The target was an acyltransferase from Cyanobacteriota.

Target sequence: MQTAQDKKLRYQICCEKLPLAVYREVAAHLRQVEGVETGLIPQQSQHFDYTQSQVGGLWVEYSEQVNPGARQQVDRILAYYSDRFGPWEPS

Starting minibinder sequence: GLEELKNLVERVANEILKEGIEPSPPVWLGKEDNFYRIRISILLYKEGILVASFREEIIVPLDSSEEEIEKKVRERIEKVIKKKYPKYFKNQ

The two are predicted to dock like this:
Amino acid sequence: MQTAQDKKLRYQICCEKLPLAVYREVAAHLRQVEGVETGLIPQQSQHFDYTQSQVGGLWVEYSEQVNPGARQQVDRILAYYSDRFGPWEPS
Amino acid sequence: GLEELKNLVERVANEILKEGIEPSPPVWLGKEDNFYRIRISILLYKEGILVASFREEIIVPLDSSEEEIEKKVRERIEKVIKKKYPKYFKNQ
Repeated sequence: MQTAQDKKLRYQICCEKLPLAVYREVAAHLRQVEGVETGLIPQQSQHFDYTQSQVGGLWVEYSEQVNPGARQQVDRILAYYSDRFGPWEPS
Repeated sequence: GLEELKNLVERVANEILKEGIEPSPPVWLGKEDNFYRIRISILLYKEGILVASFREEIIVPLDSSEEEIEKKVRERIEKVIKKKYPKYFKNQ
């Protein structure tokens, strides 16, 4: 349950064909940013399918008190990985 | 320097994009023997939510003026926005 004060910015993104290990790496970097929460969006299927090995994405959430430097850090982290693995898409 | 380039890219992107679409342009600058390599990774946000990202690379001669660099940056960003993200392009 969230309070009336919890109108936090939250969004979900994915990167086509990004390996699970890399998603975990991205999340670890994002969690180090003060005022930022993140987590992976797991696959719901229990059947392994090579075409469905992709993770569904990750979510990013900013607290209301997050400073502008934190947003810049998140942007640099996301850009670092998109430069190497392809664009982030909203999901 | 790099900070000036980042500010230039951000300003140009804001001039091209609809009000309410906020660019965040991490920029990398490399120097080669005969040219600069400018790599631009632009994240687009609407109401704080990431709605698009793209990467472009621009090559400019080492003796390029700021005006020449701005022109190339504008042409490249405008081309991408008009082609891939026309709904975020500033329309009249």

Every structure and binding outcome described here was computed rather than measured.

The first variant changed binder serine 24 to arginine, glutamate 47 to isoleucine and arginine 55 to tyrosine. It was a far poorer predicted binder than the starting design, which remained the reference. Ser24 had hydrogen-bonded to target Asp75, and Arg55 had formed a salt bridge with target Asp83. Disturbing both may have been costly, but the variant could not be placed reliably on the target.

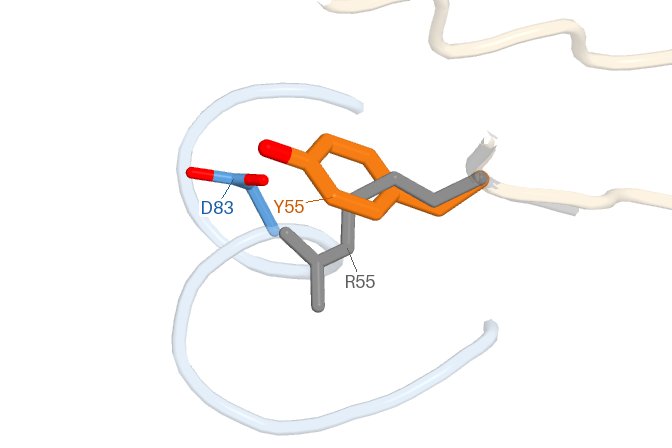
Arginine 55 to tyrosine near target Asp83, overlaid on the earlier pose, with the old side chain gray, the new one orange and the target blue. Only one of the repeated predictions is pictured each time, with dashes for its possible hydrogen bonds; the discussion ignores those that don't recur across predictions.

Changing binder leucine 43 to tyrosine was predicted to destabilize the complex. Leu43, on the second strand, had rested against Asp75 in the target's helix. No dependable arrangement emerged for the variant, perhaps because the larger ring did not fit there.

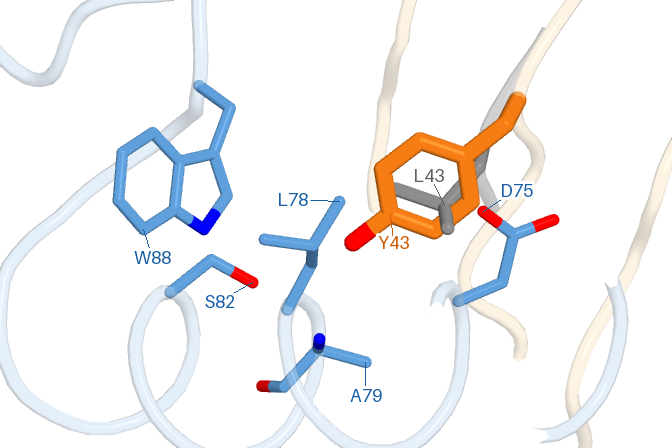
Leucine 43 to tyrosine, with target Asp75, Leu78, Ala79, Ser82 and Trp88.

Two binder replacements, glutamate 47 to arginine and serine 53 to glutamine, gave a much poorer predicted binder. Glu47 had only grazed target Leu9, whereas Ser53, on the third strand, had hydrogen-bonded to the backbone of target Trp88. Glutamine may have been too long to preserve that bond, though the variant's binding geometry was uncertain.

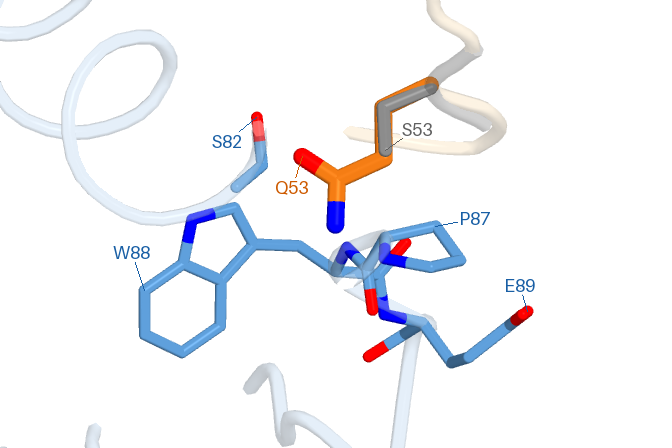
Serine 53 to glutamine, overlaid on the earlier pose, with target Ser82, Pro87, Trp88 and Glu89.

On the binder's first strand, proline 26 to serine and tryptophan 28 to phenylalanine were together predicted to stabilize the complex greatly. Both old residues had leaned on target Ala79; now Ser26 only brushed the helix and Phe28 lay against target Asp83. Binder Glu22 gained a salt bridge with target Arg71, and binder Leu43 reached target Leu78. Binder Arg55 traded its salt bridge for a hydrogen bond to the backbone of target Ser82. Removing proline may have regularized the strand, or the smaller ring may have seated better. This variant became the reference.

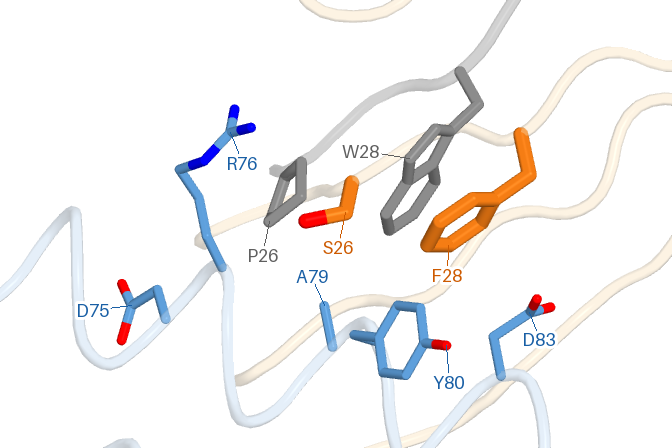
Tryptophan 28 to phenylalanine and proline 26 to serine, with target Asp75, Ala79, Tyr80 and Asp83.

Binder tyrosine 45 to lysine was predicted to destabilize the complex severely. This second-strand tyrosine had contacted target Tyr11, Arg71 and Asp75 while hydrogen-bonding to the aspartate. A flexible lysine probably could not replace the ring's broad surface, and the variant found no convincing position.

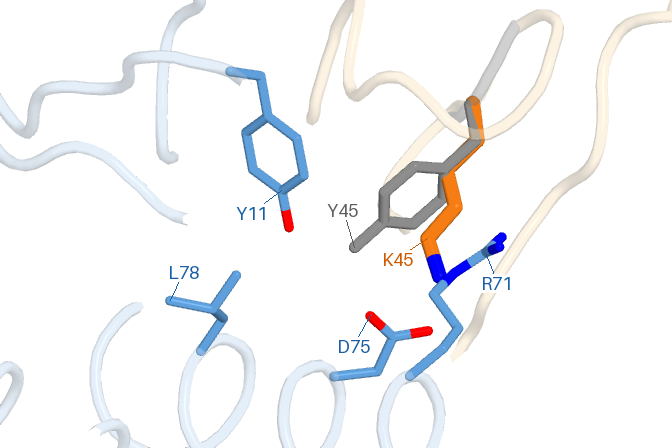
Tyrosine 45 to lysine, overlaid on the earlier pose, with target Tyr11, Arg71, Asp75 and Leu78.

The next variant combined binder leucine 8 to methionine, isoleucine 42 to valine and leucine 43 to isoleucine. It was a better predicted binder and became the reference. Positions 8 and 42 made no lasting target contact before or after, and Ile43 kept leucine's partners, target Asp75 and Leu78. Elsewhere, binder Arg39 settled against target Asp83, and binder Ser41 gained a hydrogen bond to target Ser82. Subtle repacking may have shifted the second strand, but no single replacement could be credited.

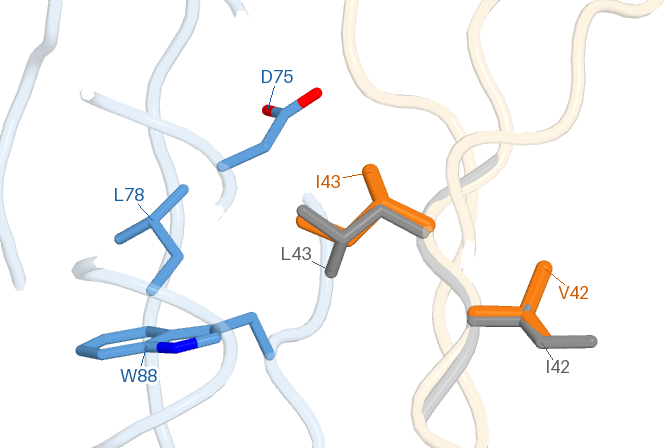
Leucine 43 to isoleucine and isoleucine 42 to valine, with target Asp75, Leu78 and Trp88.

Tried alone, binder serine 24 to arginine made a poorer predicted binder. Arginine replaced the hydrogen bond to target Asp75 with a salt bridge, and the backbone of binder Gly48 bonded to target Arg71. However, the binder lost the Glu22 salt bridge and some packing by Arg39 and Ile43. Accommodating the long side chain apparently cost more than the new charge pair returned.

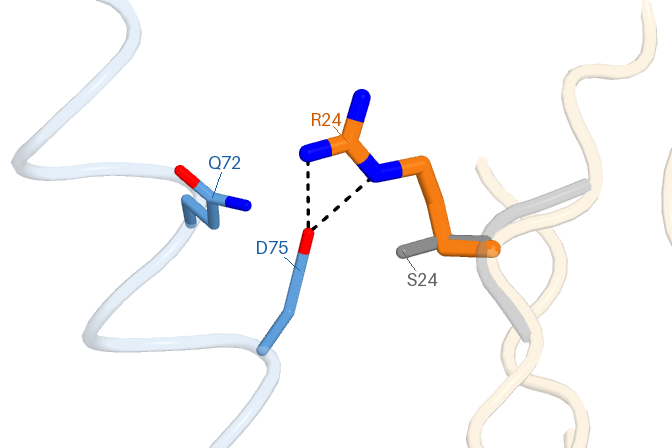
Serine 24 to arginine, with target Gln72 and Asp75.

Pairing binder glutamate 47 to isoleucine with valine 51 to leucine was predicted to destabilize the complex markedly. Old and new residues alike only skimmed the target, at Leu9 and Pro90 respectively. Nearby, binder Ile49 lost its packing against target Tyr11, which may have contributed, but the contacts did not fully explain so large an effect.

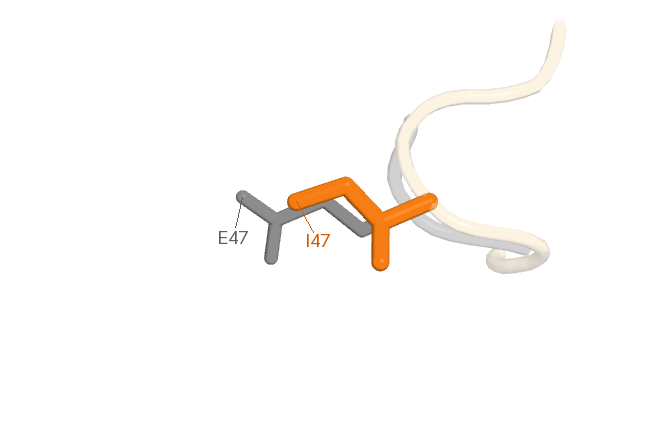
Glutamate 47 to isoleucine, with no target residue near enough to draw.

With leucine 50 to isoleucine, arginine 55 to threonine and tyrosine 85 to histidine, the design was a far poorer predicted binder. Binder Leu50 had nestled against target Tyr11 and Ile13, while binder Arg55 had hydrogen-bonded to the backbone of target Ser82 and Asp83. Binder Tyr85 had been peripheral. Altered branching at 50 or shorter reach at 55 could have been responsible, but there was no trustworthy structure of the complex to inspect.

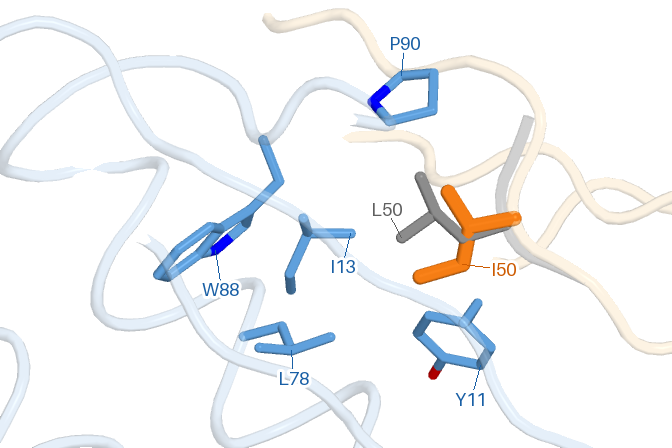
Leucine 50 to isoleucine, overlaid on the earlier pose, with target Tyr11, Ile13, Leu78 and Trp88.

Binder tyrosine 45 to lysine, repeated on the current reference, was again predicted to destabilize the complex strongly. This time lysine formed a salt bridge with target Asp75, but gave up the tyrosine's contacts with target Tyr11 and Arg71. Binder Glu22, Phe28 and Ile43 also lost contacts, while Ser24 and Ser41 gained some. Matching one charge seemed a poor substitute for a ring that spanned several residues.

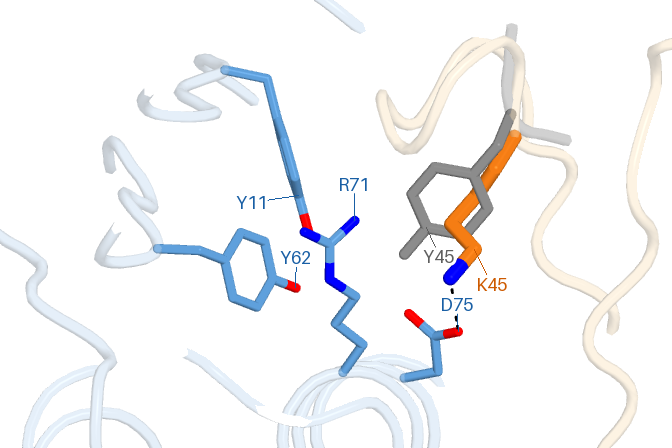
Tyrosine 45 to lysine, with target Tyr11, Tyr62, Arg71 and Asp75.

On the binder's third strand, phenylalanine 54 to tyrosine and arginine 55 to glutamate yielded a much poorer predicted binder. Position 54 had little contact either way. Glu55 hydrogen-bonded to target Ser82 but lacked arginine's bonds to the backbone, and binder Ser53 lost its bond to target Trp88. Glutamate cannot donate hydrogen bonds to backbone carbonyls, and its charge probably sat poorly near target Asp83.

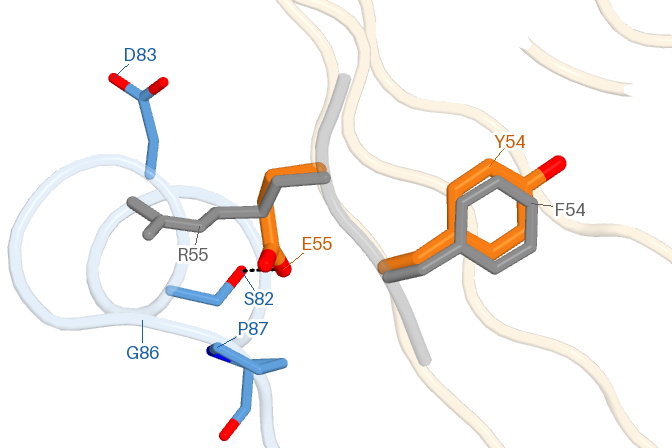
Arginine 55 to glutamate and phenylalanine 54 to tyrosine, with target Ser82, Asp83, Gly86 and Pro87.

Changing binder glutamate 22 to phenylalanine, serine 24 to aspartate and phenylalanine 28 to leucine was predicted to destabilize the complex substantially. These replacements removed the charged partner of target Arg71, put an acid where serine had bonded to target Asp75, and took away the ring covering target Ala79 and Asp83. Any of them might have hurt, and the variant's placement remained unresolved.

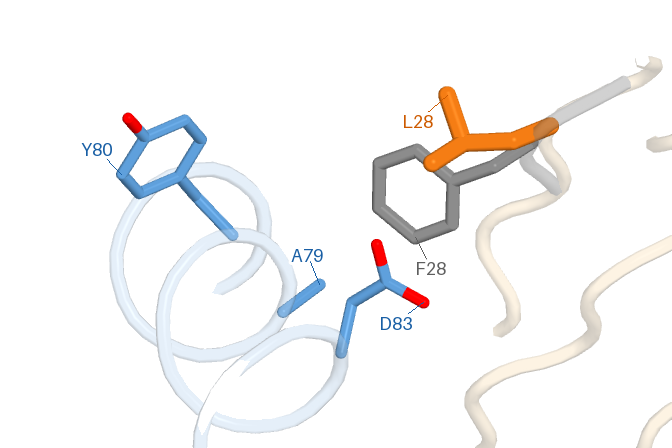
Phenylalanine 28 to leucine, overlaid on the earlier pose, with target Ala79, Tyr80 and Asp83.

By itself, binder arginine 55 to alanine produced a far poorer predicted binder. Alanine made no persistent contact, forfeiting the backbone bonds to target Ser82 and Asp83 and the packing against Gly86. This suggested that the end of the target's helix favored a long, positively charged hydrogen-bond donor, consistent with the variants carrying tyrosine, threonine or glutamate here.

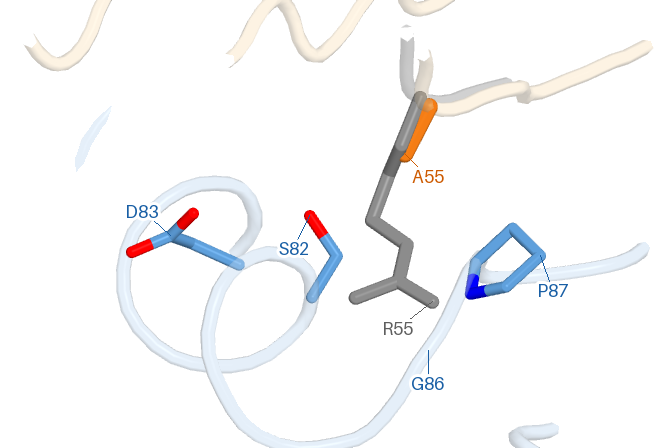
Arginine 55 to alanine, with target Ser82, Asp83, Gly86 and Pro87.

Binder serine 41 to valine was predicted to stabilize the complex, and this variant became the reference. Serine had touched target Ala79 and hydrogen-bonded to Ser82. Valine gave up that bond but fitted against target Ala79, Ser82 and Asp83. Its branched, nonpolar side chain, well suited to a strand, probably filled the space beside the helix more completely.

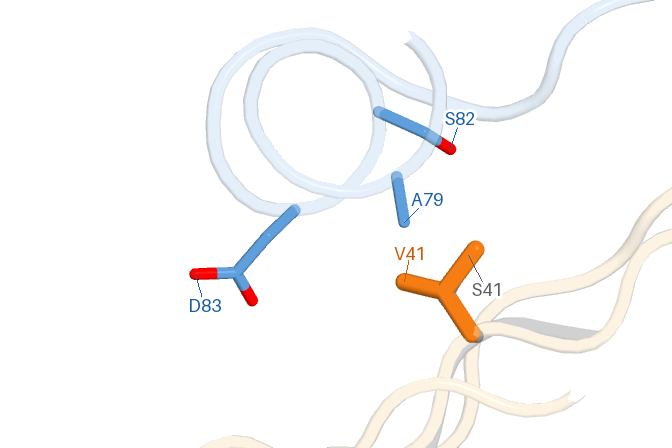
Serine 41 to valine, with target Ala79, Ser82 and Asp83.

Binder glutamate 22 to tyrosine with alanine 52 to leucine left predicted binding essentially unchanged, so the reference was kept. Tyr22 lost the salt bridge with target Arg71, and position 52 stayed marginal. Binder Leu50 gained packing against target Trp88 and binder Ser53 bonded to target Ser82, while binder Arg39 approached the like-charged target Arg84. Gains and losses may have cancelled, or the salt bridge may have mattered little.

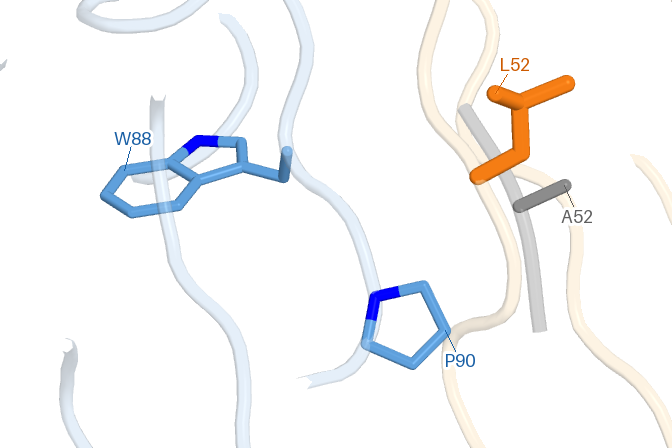
Alanine 52 to leucine, with target Trp88 and Pro90.

A variant carrying binder phenylalanine 28 to histidine, isoleucine 49 to serine and phenylalanine 54 to leucine was a poorer predicted binder. Phe28 had covered target Ala79, Tyr80 and Asp83, whereas the more polar histidine held no stable contact. Ser49 still met target Tyr11, but binder Tyr45 lost its hydrogen bond to that residue, and position 54 remained peripheral. New bonds from binder Lys84 and Tyr85 to target Glu89 apparently did not compensate.

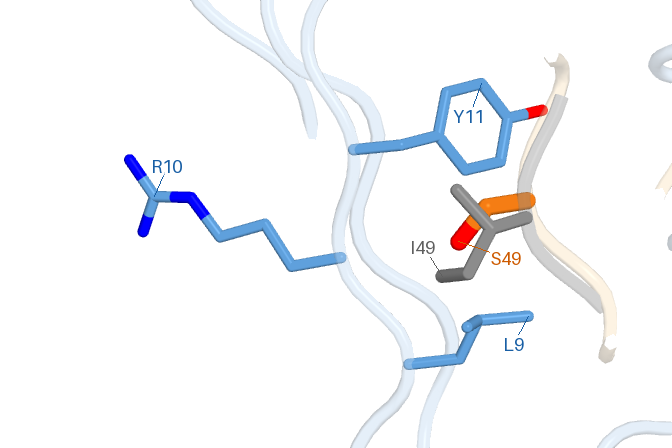
Isoleucine 49 to serine, with target Leu9, Arg10 and Tyr11.

The best design overall was the variant that introduced Val41, a far better predicted binder than the start. It also carried Met8, Ser26, Phe28, Val42 and Ile43 from earlier references.

Final sequence: GLEELKNMVERVANEILKEGIEPSPSVFLGKEDNFYRIRIVVILYKEGILVASFREEIIVPLDSSEEEIEKKVRERIEKVIKKKYPKYFKNQ

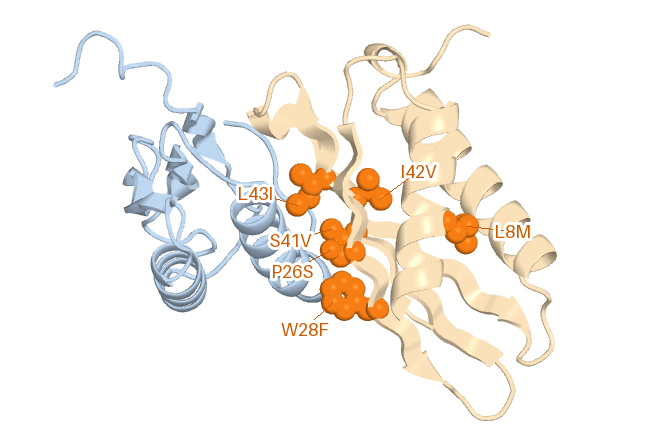
The final complex, with the target pale blue, the binder pale orange and side chains that differ from the start as orange spheres.

Against this target, the predictions favored binder strands that covered the helix from Arg71 to Asp83 and reached the neighboring Tyr11, Ile13 and Trp88. On the binder, the clearest preferences were tyrosine at 45 for both packing and hydrogen bonding, arginine at 55 to reach the backbone at the helix end, and a compact nonpolar valine at 41. The favored interface also had phenylalanine at 28, aliphatic side chains at 43, 49 and 50, small hydrogen-bonding serines at 24 and 53, and arginine at 39 opposite target Asp83, although most of these were not tested individually. The salt bridge from binder Glu22 appeared negotiable. The predictions argued against a bulky ring at 43, against shortening the side chain or reversing the charge at 55, and against pairing target Asp75 with a long basic residue at 24 or 45 at the expense of existing contacts.